# An antibody Fv against a cold-shock domain

The site on this CSD domain-containing protein posed a mixed chemical problem. Its strands displayed aromatic side chains, while acidic and basic residues lay among and around them. A binder had to cover the rings while accommodating the neighboring charges.

Target sequence: MADREVGTVKWFNDAKGYGFIQRDSGPDVFVHYRAIRGEGHRSLVEGQKVEFSVIQGQKGLQAEDVAKV

Starting Fv: VH: EVQLQQSGAELVRPGASVKLSCKASGYTNFYFSFHWVKQTPVHGLEWIGAIYTYDGYKVYNQKFKGKATLTADISSTTAYMELRSLTSEDSAVYFCISEYLEYHKVYWGQGTTLTVSS VL: DIVMTQSPSSLAVSAGEKVTLSCKSSQSLLDSNGRNRNLAWYQQKPGLSPTLLIYWVSKRSSGVPDRFTGSGSGTDFTLTITSVQAEDLAVYYCKQDLLVQTFGGGTKLEIK

Co-folded model of the target and the binder:
Amino acid sequence: MADREVGTVKWFNDAKGYGFIQRDSGPDVFVHYRAIRGEGHRSLVEGQKVEFSVIQGQKGLQAEDVAKV
Amino acid sequence: EVQLQQSGAELVRPGASVKLSCKASGYTNFYFSFHWVKQTPVHGLEWIGAIYTYDGYKVYNQKFKGKATLTADISSTTAYMELRSLTSEDSAVYFCISEYLEYHKVYWGQGTTLTVSS
Amino acid sequence: DIVMTQSPSSLAVSAGEKVTLSCKSSQSLLDSNGRNRNLAWYQQKPGLSPTLLIYWVSKRSSGVPDRFTGSGSGTDFTLTITSVQAEDLAVYYCKQDLLVQTFGGGTKLEIK
Repeated sequence: MADREVGTVKWFNDAKGYGFIQRDSGPDVFVHYRAIRGEGHRSLVEGQKVEFSVIQGQKGLQAEDVAKV
Repeated sequence: EVQLQQSGAELVRPGASVKLSCKASGYTNFYFSFHWVKQTPVHGLEWIGAIYTYDGYKVYNQKFKGKATLTADISSTTAYMELRSLTSEDSAVYFCISEYLEYHKVYWGQGTTLTVSS
Repeated sequence: DIVMTQSPSSLAVSAGEKVTLSCKSSQSLLDSNGRNRNLAWYQQKPGLSPTLLIYWVSKRSSGVPDRFTGSGSGTDFTLTITSVQAEDLAVYYCKQDLLVQTFGGGTKLEIK
């Protein structure tokens, strides 16, 4: 796995299935519900601490393999 | 800054189709959505639907399903709306809108006037 | 479908007066976490495209004067303009954006 970061969920829209994670440094990063570790309907709560990898995709920075901590 | 440039005015006959375009410039990522809005004096602003550039997800106002088809070309950051089986009820100003998903920046195009006339 | 009802449909006031515009939704606009974030206000001046005034019920968009205040929750929402100025001549629309978006019918504000 790529390097892991810890950040804080800035907000997550459960109905639309995406949100943003605030990092300790650098730009906020996009998170799609499919990137959240687990099964079924996956979501995050604003203010929650998470561990994740960041990738530079063609569309921009995105979080991968997001785990609640 | 993000700017939206819509295609020019259209004069078309009933029964035809038309494809309107909206080119966005100034975005630094693809985490934004395009929306389309119809404006008439009688109904004011009516939201038609949206397309999300990240994954191409679309959502439509039920009133416009079957009338409007939304697409986007991600590489050129251009949104399209095709309106089919045109009637005089489709005569309106059509706005495109873009919205950053991360924060609350909303940009409106200048509008495209569509006139459906026999 | 969520219906957005605005009132009054039009009004005329003198400069300096306080104006209160109403927007009511047919369903609660609270999100799944009970947050009050799914209502916006737009201003359309004559001949121009609309612009965003208020998002998340009460947050002013960048550059919007302090005289514009949004409030409300659930189904009942209000845009208040204190000390109306001549440049506030416009149609004001509320919009819900849970997923499928709906505009209200608009309120036309005129300055006597």

Binder residues are marked HC (heavy chain) or LC (light chain), and unmarked residues belong to the target. Numbering runs sequentially along each chain. Every structure and every verdict on binding came from computation rather than measurement.

A script chose the swaps, and each mutant was built on and compared with the reference, the best design up to that point. In the starting model, the HC loops covered the aromatic face, while LC Arg35 and LC Arg37 paired with Glu46.

## 1. HC N29S, HC T53W and HC E102V

HC Glu102 formed a salt bridge with Lys10, made a backbone hydrogen bond to Trp11 and lay against Phe20, near Asp28. HC Asn29 grazed Lys59, and HC Thr53 had no stable contact. With these swaps, predicted affinity fell sharply.

No reliable pose emerged. Lost polar contacts or the bulky new tryptophan could have been responsible.

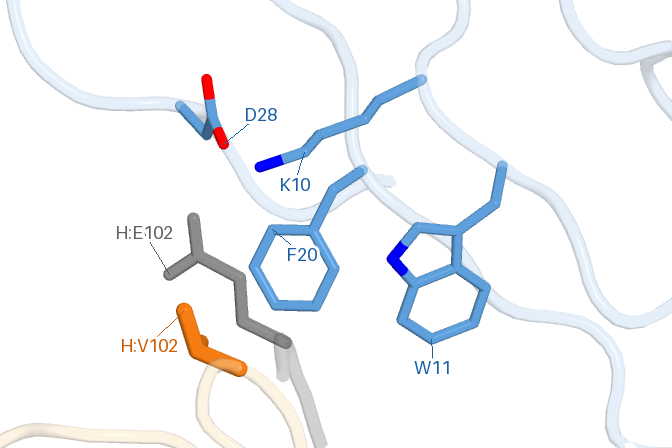
HC E102V is shown with target Lys10, Trp11, Phe20 and Asp28, the old side chain in gray, the new in orange and the target residues in blue. The close-ups each come from a single predicted structure, whose polar contacts are dashed; a bond that most other predictions lack is treated as absent in the text.

## 2. HC F30D, HC L101F and LC R35K

HC Phe30 rested against Lys59, HC Leu101 covered Tyr18 and Phe20, and LC Arg35 paired with Glu46. Placed in the reference, the swaps seemed unfavorable to modelled binding.

HC Phe101 additionally reached target Phe30, but HC Asp30 kept only its backbone bond to Lys59, and LC Lys35 formed no salt bridge. HC Glu102 also lost its bonds to Lys10 and Trp11. These losses probably outweighed the extra packing.

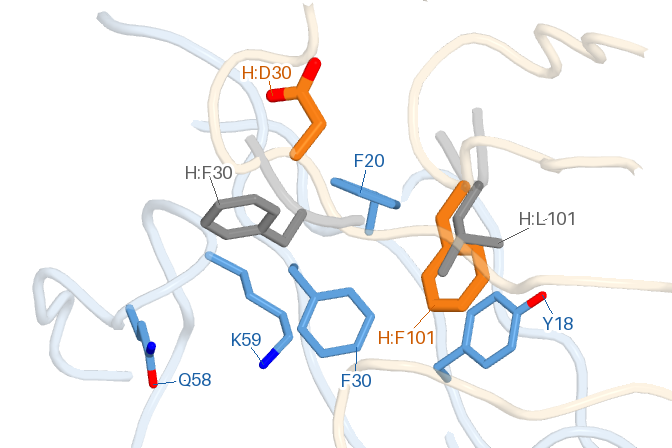
HC L101F and HC F30D are shown with target Tyr18, Phe20, Phe30 and Lys59.

## 3. HC Y31F and LC S32R

HC Tyr31 nestled against target Phe30, Lys59, Gly60 and Leu61, hydrogen-bonding to Gln62 and the backbone of Gly60 and Leu61. LC Ser32 brushed Asp14. The computed reading was probably no real difference in affinity, and the reference stood.

HC Phe31 kept the packing without the hydrogen bonds, and LC Arg32 leaned on Asp14. The ring appeared to matter more than its hydroxyl, although the swaps might have offset each other.

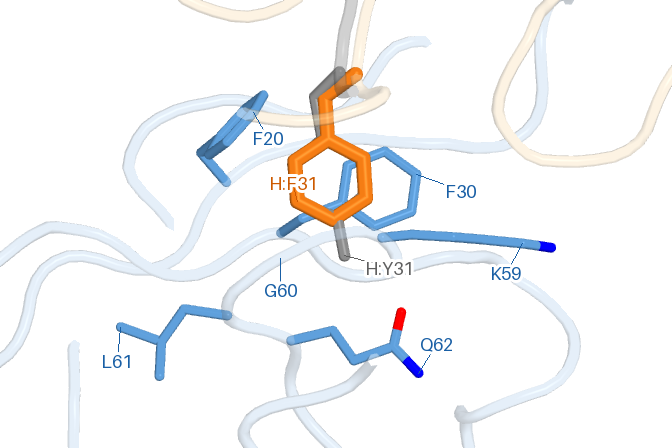
HC Y31F is shown with target Phe30, Lys59, Gly60, Leu61 and Gln62.

## 4. HC L101E and LC L99F

HC Leu101, in CDR-H3, sat on Tyr18 and Phe20, while LC Leu99 just reached Lys16. Assessed against the target, this mutant showed a large loss in predicted affinity.

The complex could not be modelled with confidence. A carboxylate is costly to bury against aromatic rings, which made the HC swap the likelier cause.

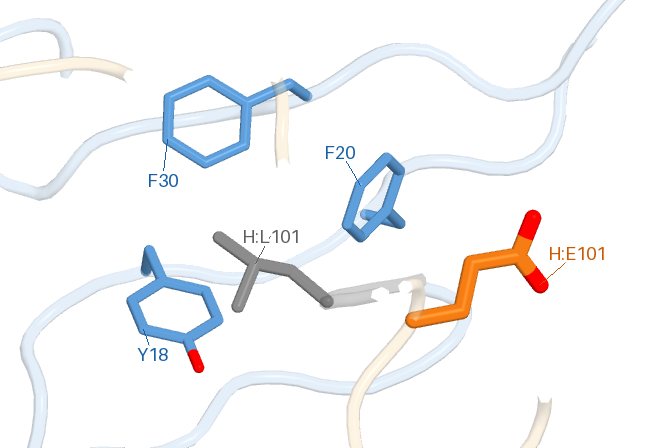
HC L101E, laid onto the earlier design's pose, is shown with target Tyr18, Phe20 and Phe30.

## 5. HC L101S, LC S32A and LC L98I

HC Leu101 again gave up its place on Tyr18 and Phe20, while LC Ser32 and LC Leu98 had only skimmed Asp14 and Lys16, respectively. Through these swaps, expected affinity dropped steeply.

The binder's placement was uncertain. Serine was probably too small and polar to cover the rings, though its effect was not isolated.

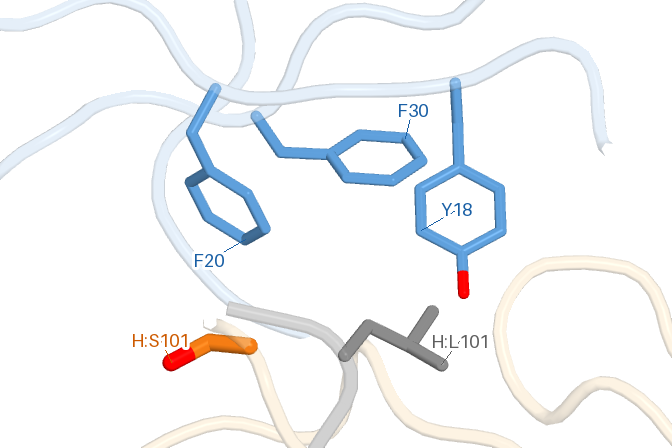
HC L101S is shown with target Tyr18, Phe20 and Phe30.

## 6. HC L101F, HC E102D and LC L98P

HC Leu101 and HC Glu102 shared Phe20, the latter also pairing with Lys10, and LC Leu98 grazed Lys16. Together, the swaps appeared to hinder predicted binding.

The pose shifted, with HC Phe101 leaving Tyr18 to lie against Trp11, Phe20 and target Phe30. HC Asp102 lost Lys10 but stayed near the like charge of Asp28, and LC Arg35 released Glu46. The larger ring and shorter acid may have fitted the original arrangement poorly.

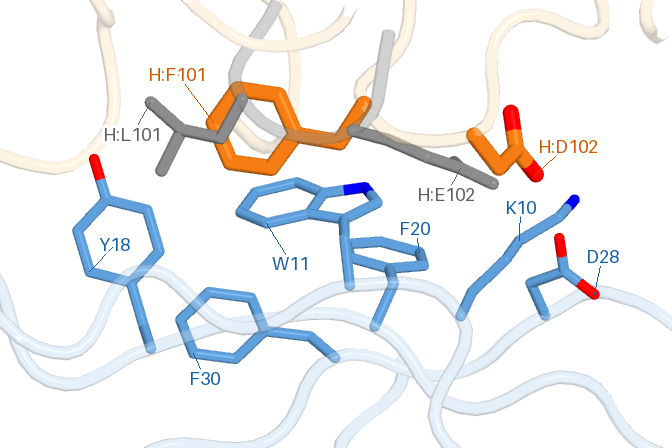
HC E102D and HC L101F are shown with target Lys10, Trp11, Tyr18, Phe20, Asp28 and Phe30.

## 7. HC Y31F, LC L98E and LC L99Y

HC Tyr31 packed and hydrogen-bonded along the stretch from Lys59 to Gln62, and both LC leucines lightly touched Lys16. The computed verdict was a probable loss in affinity.

HC Phe31 again kept only its packing, LC Tyr99 met Ala15, and LC Glu98 formed no salt bridge with Lys16. HC Glu102 lost its pairing with Lys10. Since mutant 3 had tolerated HC Y31F, suspicion fell on the LC swaps.

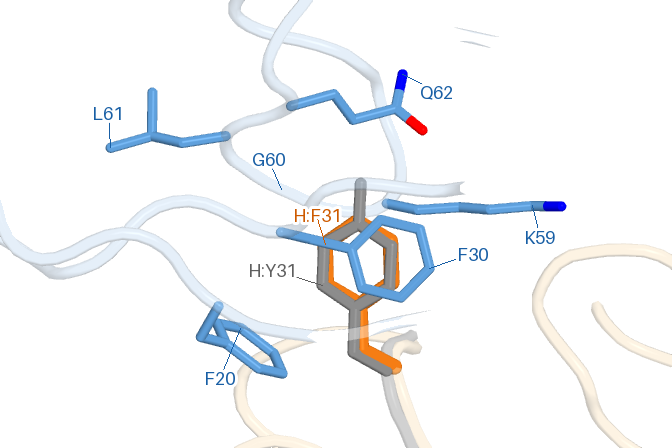
HC Y31F is shown with target Phe20, Phe30 and Lys59 through Gln62.

## 8. HC F30L, LC S32R and LC N38Y

HC Phe30 held Lys59 through packing and a backbone hydrogen bond, LC Ser32 brushed Asp14, and LC Asn38 had no regular partner. Against the target, the mutant showed a gain in predicted affinity and became the reference.

HC Leu30 preserved the Lys59 contacts, LC Arg32 formed a salt bridge with Asp14, and LC Tyr38 just reached Asn13. The ion pair plausibly helped, but the same arginine had brought neither bridge nor gain in mutant 3, so context seemed important.

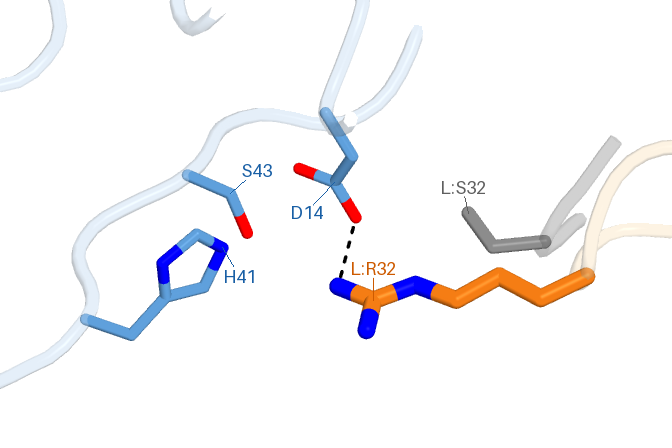
LC S32R is shown with target Asp14, His41 and Ser43.

## 9. HC Y52F, HC L101P and HC E102D

HC Tyr52 and HC Leu101 both lay against Tyr18, and HC Glu102 paired with Lys10. Once the binder was modified this way, its predicted affinity plunged.

No dependable pose was found. Proline may have distorted CDR-H3, though the shortened acid and missing hydroxyl could also have contributed.

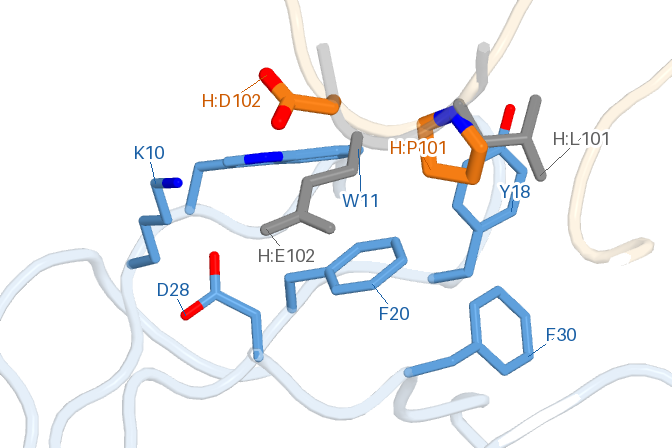
HC L101P and HC E102D are shown with target Lys10, Tyr18, Phe20 and Asp28.

## 10. HC Y52S, HC Y54D and HC Y103N

In CDR-H2, HC Tyr52 touched Tyr18, while HC Tyr54 covered target Phe30 and His32 and made a backbone hydrogen bond to Lys59. HC Tyr103 had no lasting contact. The swaps seemed strongly unfavorable to modelled binding.

The new contacts could not be assigned. Replacing rings with small polar groups probably removed surface that had matched the target's aromatics.

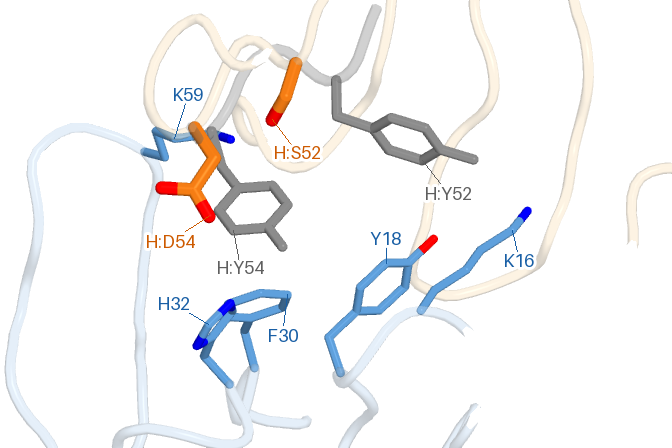
HC Y54D and HC Y52S are shown with target Tyr18, Phe30, His32 and Lys59.

## 11. HC Y52H and HC D55T

HC Tyr52 rested on Tyr18, and HC Asp55 skimmed His32. The prediction read as a large loss in affinity.

No trustworthy pose resulted. Such modest contacts hardly explained the size of the loss, and these residues may also have supported the loop's shape.

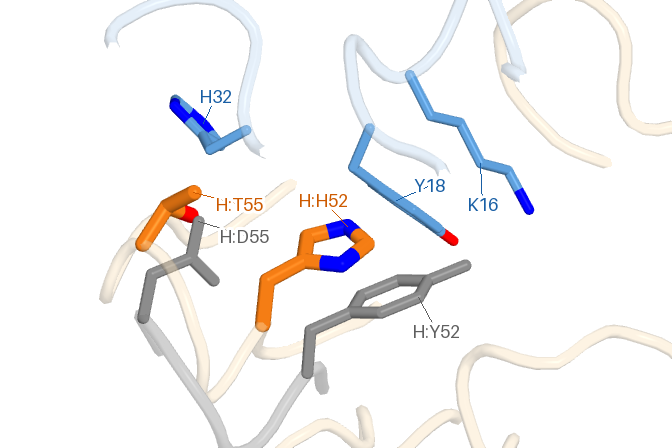
HC Y52H and HC D55T are shown with target Lys16, Tyr18 and His32.

## 12. HC Y100E and LC N33H

Neither HC Tyr100 in CDR-H3 nor LC Asn33 in CDR-L1 touched the target consistently. Assessed against it, the mutant showed a large gain in predicted affinity and became the reference.

LC His33 hydrogen-bonded to Asp14 and packed against Val45, whereas HC Glu100 remained without a steady partner. Elsewhere, HC His104 met Trp11, and LC Arg32 bonded to His41 and Ser43. In exchange, HC Tyr52 left Tyr18, HC Leu101 left Phe20, and LC Arg35 lost its bridge to Glu46. The benefit probably came from this wider resettling, which either swap could have driven.

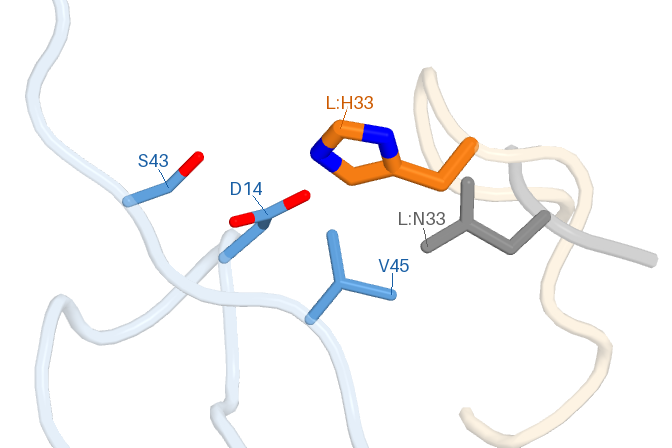
LC N33H is shown with target Asp14, Ser43 and Val45.

## 13. HC F34M, LC R32S and LC N36D

LC Arg32 paired with Asp14 and hydrogen-bonded to His41 and Ser43, while HC Phe34 and LC Asn36 lacked stable contacts. Through these swaps, predicted affinity held steady, and the reference was kept.

LC Ser32 made only a hydrogen bond to Asp14, but HC Tyr52 regained Tyr18 and LC Tyr38 bonded to the Ala15 backbone. These gains may have compensated for the arginine.

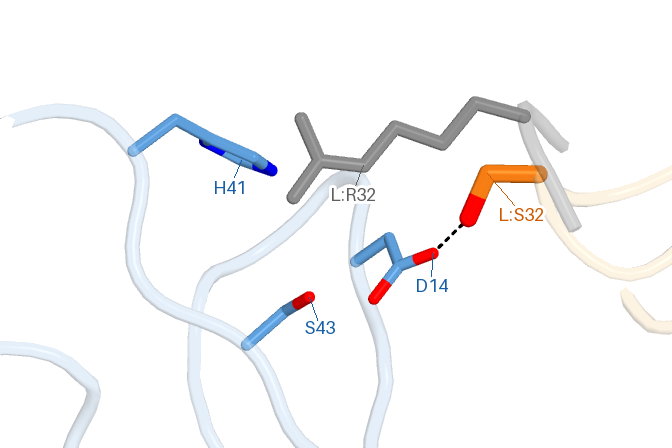
LC R32S is shown with target Asp14, His41 and Ser43.

## 14. HC Y31F, HC E102H and LC N36D

HC Tyr31 hydrogen-bonded to Leu61 and Gln62, HC Glu102 paired with Lys10 while pressing against Asp28, and LC Asn36 had no steady partner. The swaps seemed favorable to computed binding, and all were carried into a new reference.

HC His102 hydrogen-bonded to both Lys10 and Asp28 and stayed on Phe20. HC Phe31 kept its packing, and LC Asp36 found no partner. LC Arg35 returned from Asp14 to Glu46, and LC Tyr38 bonded to Ala15. Relief of repulsion at Asp28 was the likeliest explanation, since the other swaps had appeared earlier without a gain.

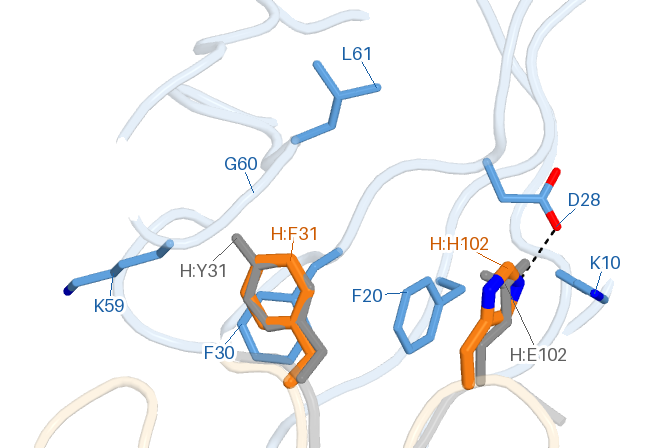
HC Y31F and HC E102H are shown with target Lys10, Phe20, Asp28, Phe30 and Leu61.

## 15. HC F31Y and HC H102Q

HC Phe31 lay against target Phe30 and Lys59 through Leu61, and HC His102 linked Lys10 and Asp28. The modelled result was probably no real change in affinity, so the reference remained.

HC Tyr31 recovered hydrogen bonds to Leu61 and Gln62, while HC Gln102 retained only Phe20. The changes may have cancelled, or an uncharged neighbor for Asp28 may have been enough.

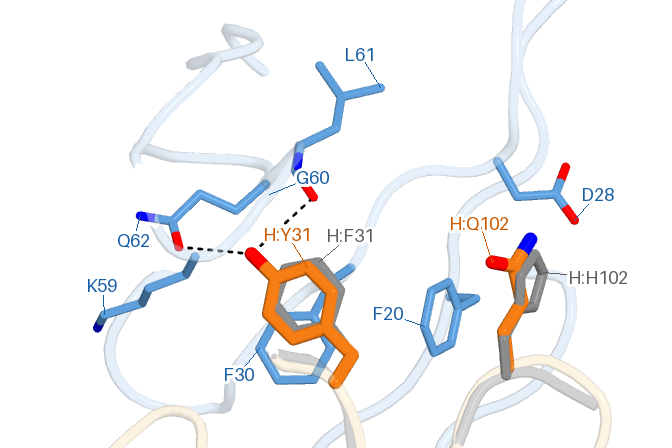
HC F31Y and HC H102Q are shown with target Phe20, Asp28, Leu61 and Gln62.

## 16. HC L30Y, LC R32Q and LC D97P

HC Leu30 held Lys59, LC Arg32 engaged Asp14, His41 and Ser43, and LC Asp97 formed a salt bridge with Lys16. Against the target, this mutant showed a large loss in predicted affinity.

HC Tyr30 preserved the Lys59 contacts. LC Gln32 and LC Pro97 still hydrogen-bonded to Asp14 and Lys16, respectively, but without salt bridges, and LC Tyr38 lost its bond to Asn13. A new pairing of HC Glu99 with Lys16 apparently did not compensate. Because mutant 13 had tolerated losing the arginine, LC D97P was the leading suspect.

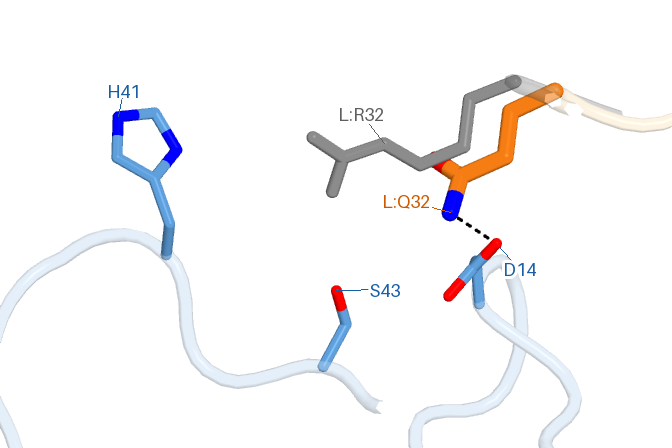
LC R32Q is shown with target Asp14, His41 and Ser43.

## What the predictions favored

Mutant 14 was the best design, with predicted binding far better than at the start. It carried HC F30L, Y31F, Y100E and E102H, together with LC S32R, N33H, N36D and N38Y.

Final Fv: VH: EVQLQQSGAELVRPGASVKLSCKASGYTNLFFSFHWVKQTPVHGLEWIGAIYTYDGYKVYNQKFKGKATLTADISSTTAYMELRSLTSEDSAVYFCISEELHYHKVYWGQGTTLTVSS VL: DIVMTQSPSSLAVSAGEKVTLSCKSSQSLLDRHGRDRYLAWYQQKPGLSPTLLIYWVSKRSSGVPDRFTGSGSGTDFTLTITSVQAEDLAVYYCKQDLLVQTFGGGTKLEIK

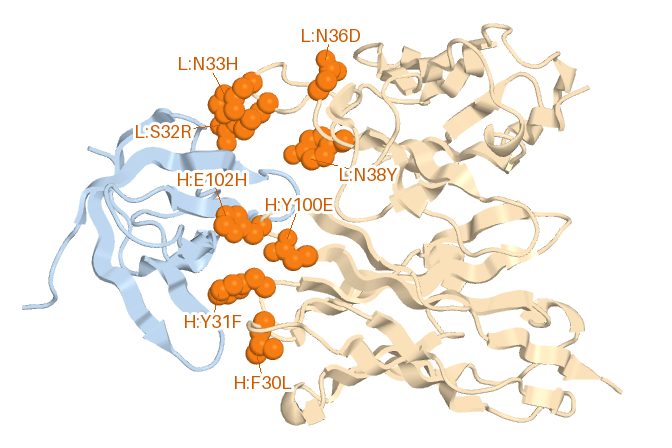
The final complex is shown with the target in pale blue, the binder in pale orange and the side chains that differ from the start as orange spheres.

On the aromatic face, the predictions favored nonpolar cover: phenylalanine or tyrosine at HC 31 against target Phe30, HC Tyr54 beside His32, and HC Leu101 on Tyr18. HC His104 and LC Trp56 covered Trp11, and HC Leu30 held Lys59 through backbone bonding and packing. Beside Lys10 and Asp28, a polar, nonacidic residue such as histidine or glutamine appeared to suit HC 102.

Around that face, they favored complementary charges, with LC Arg35 and LC Arg37 at Glu46, LC Asp97 at Lys16, and the more replaceable LC Arg32 at Asp14. LC His33 on Val45 and LC Tyr38 at Asn13 and Ala15 extended the interface. HC Glu100 shared in the largest predicted gain without a steady contact of its own.

Every mutant that replaced HC Leu101 or HC Tyr52 fared worse, as did those with aspartate at HC 30, 54 or 102, or a new proline in either CDR3. Because these swaps always came with others, the predictions argued against them without proving any one harmful alone.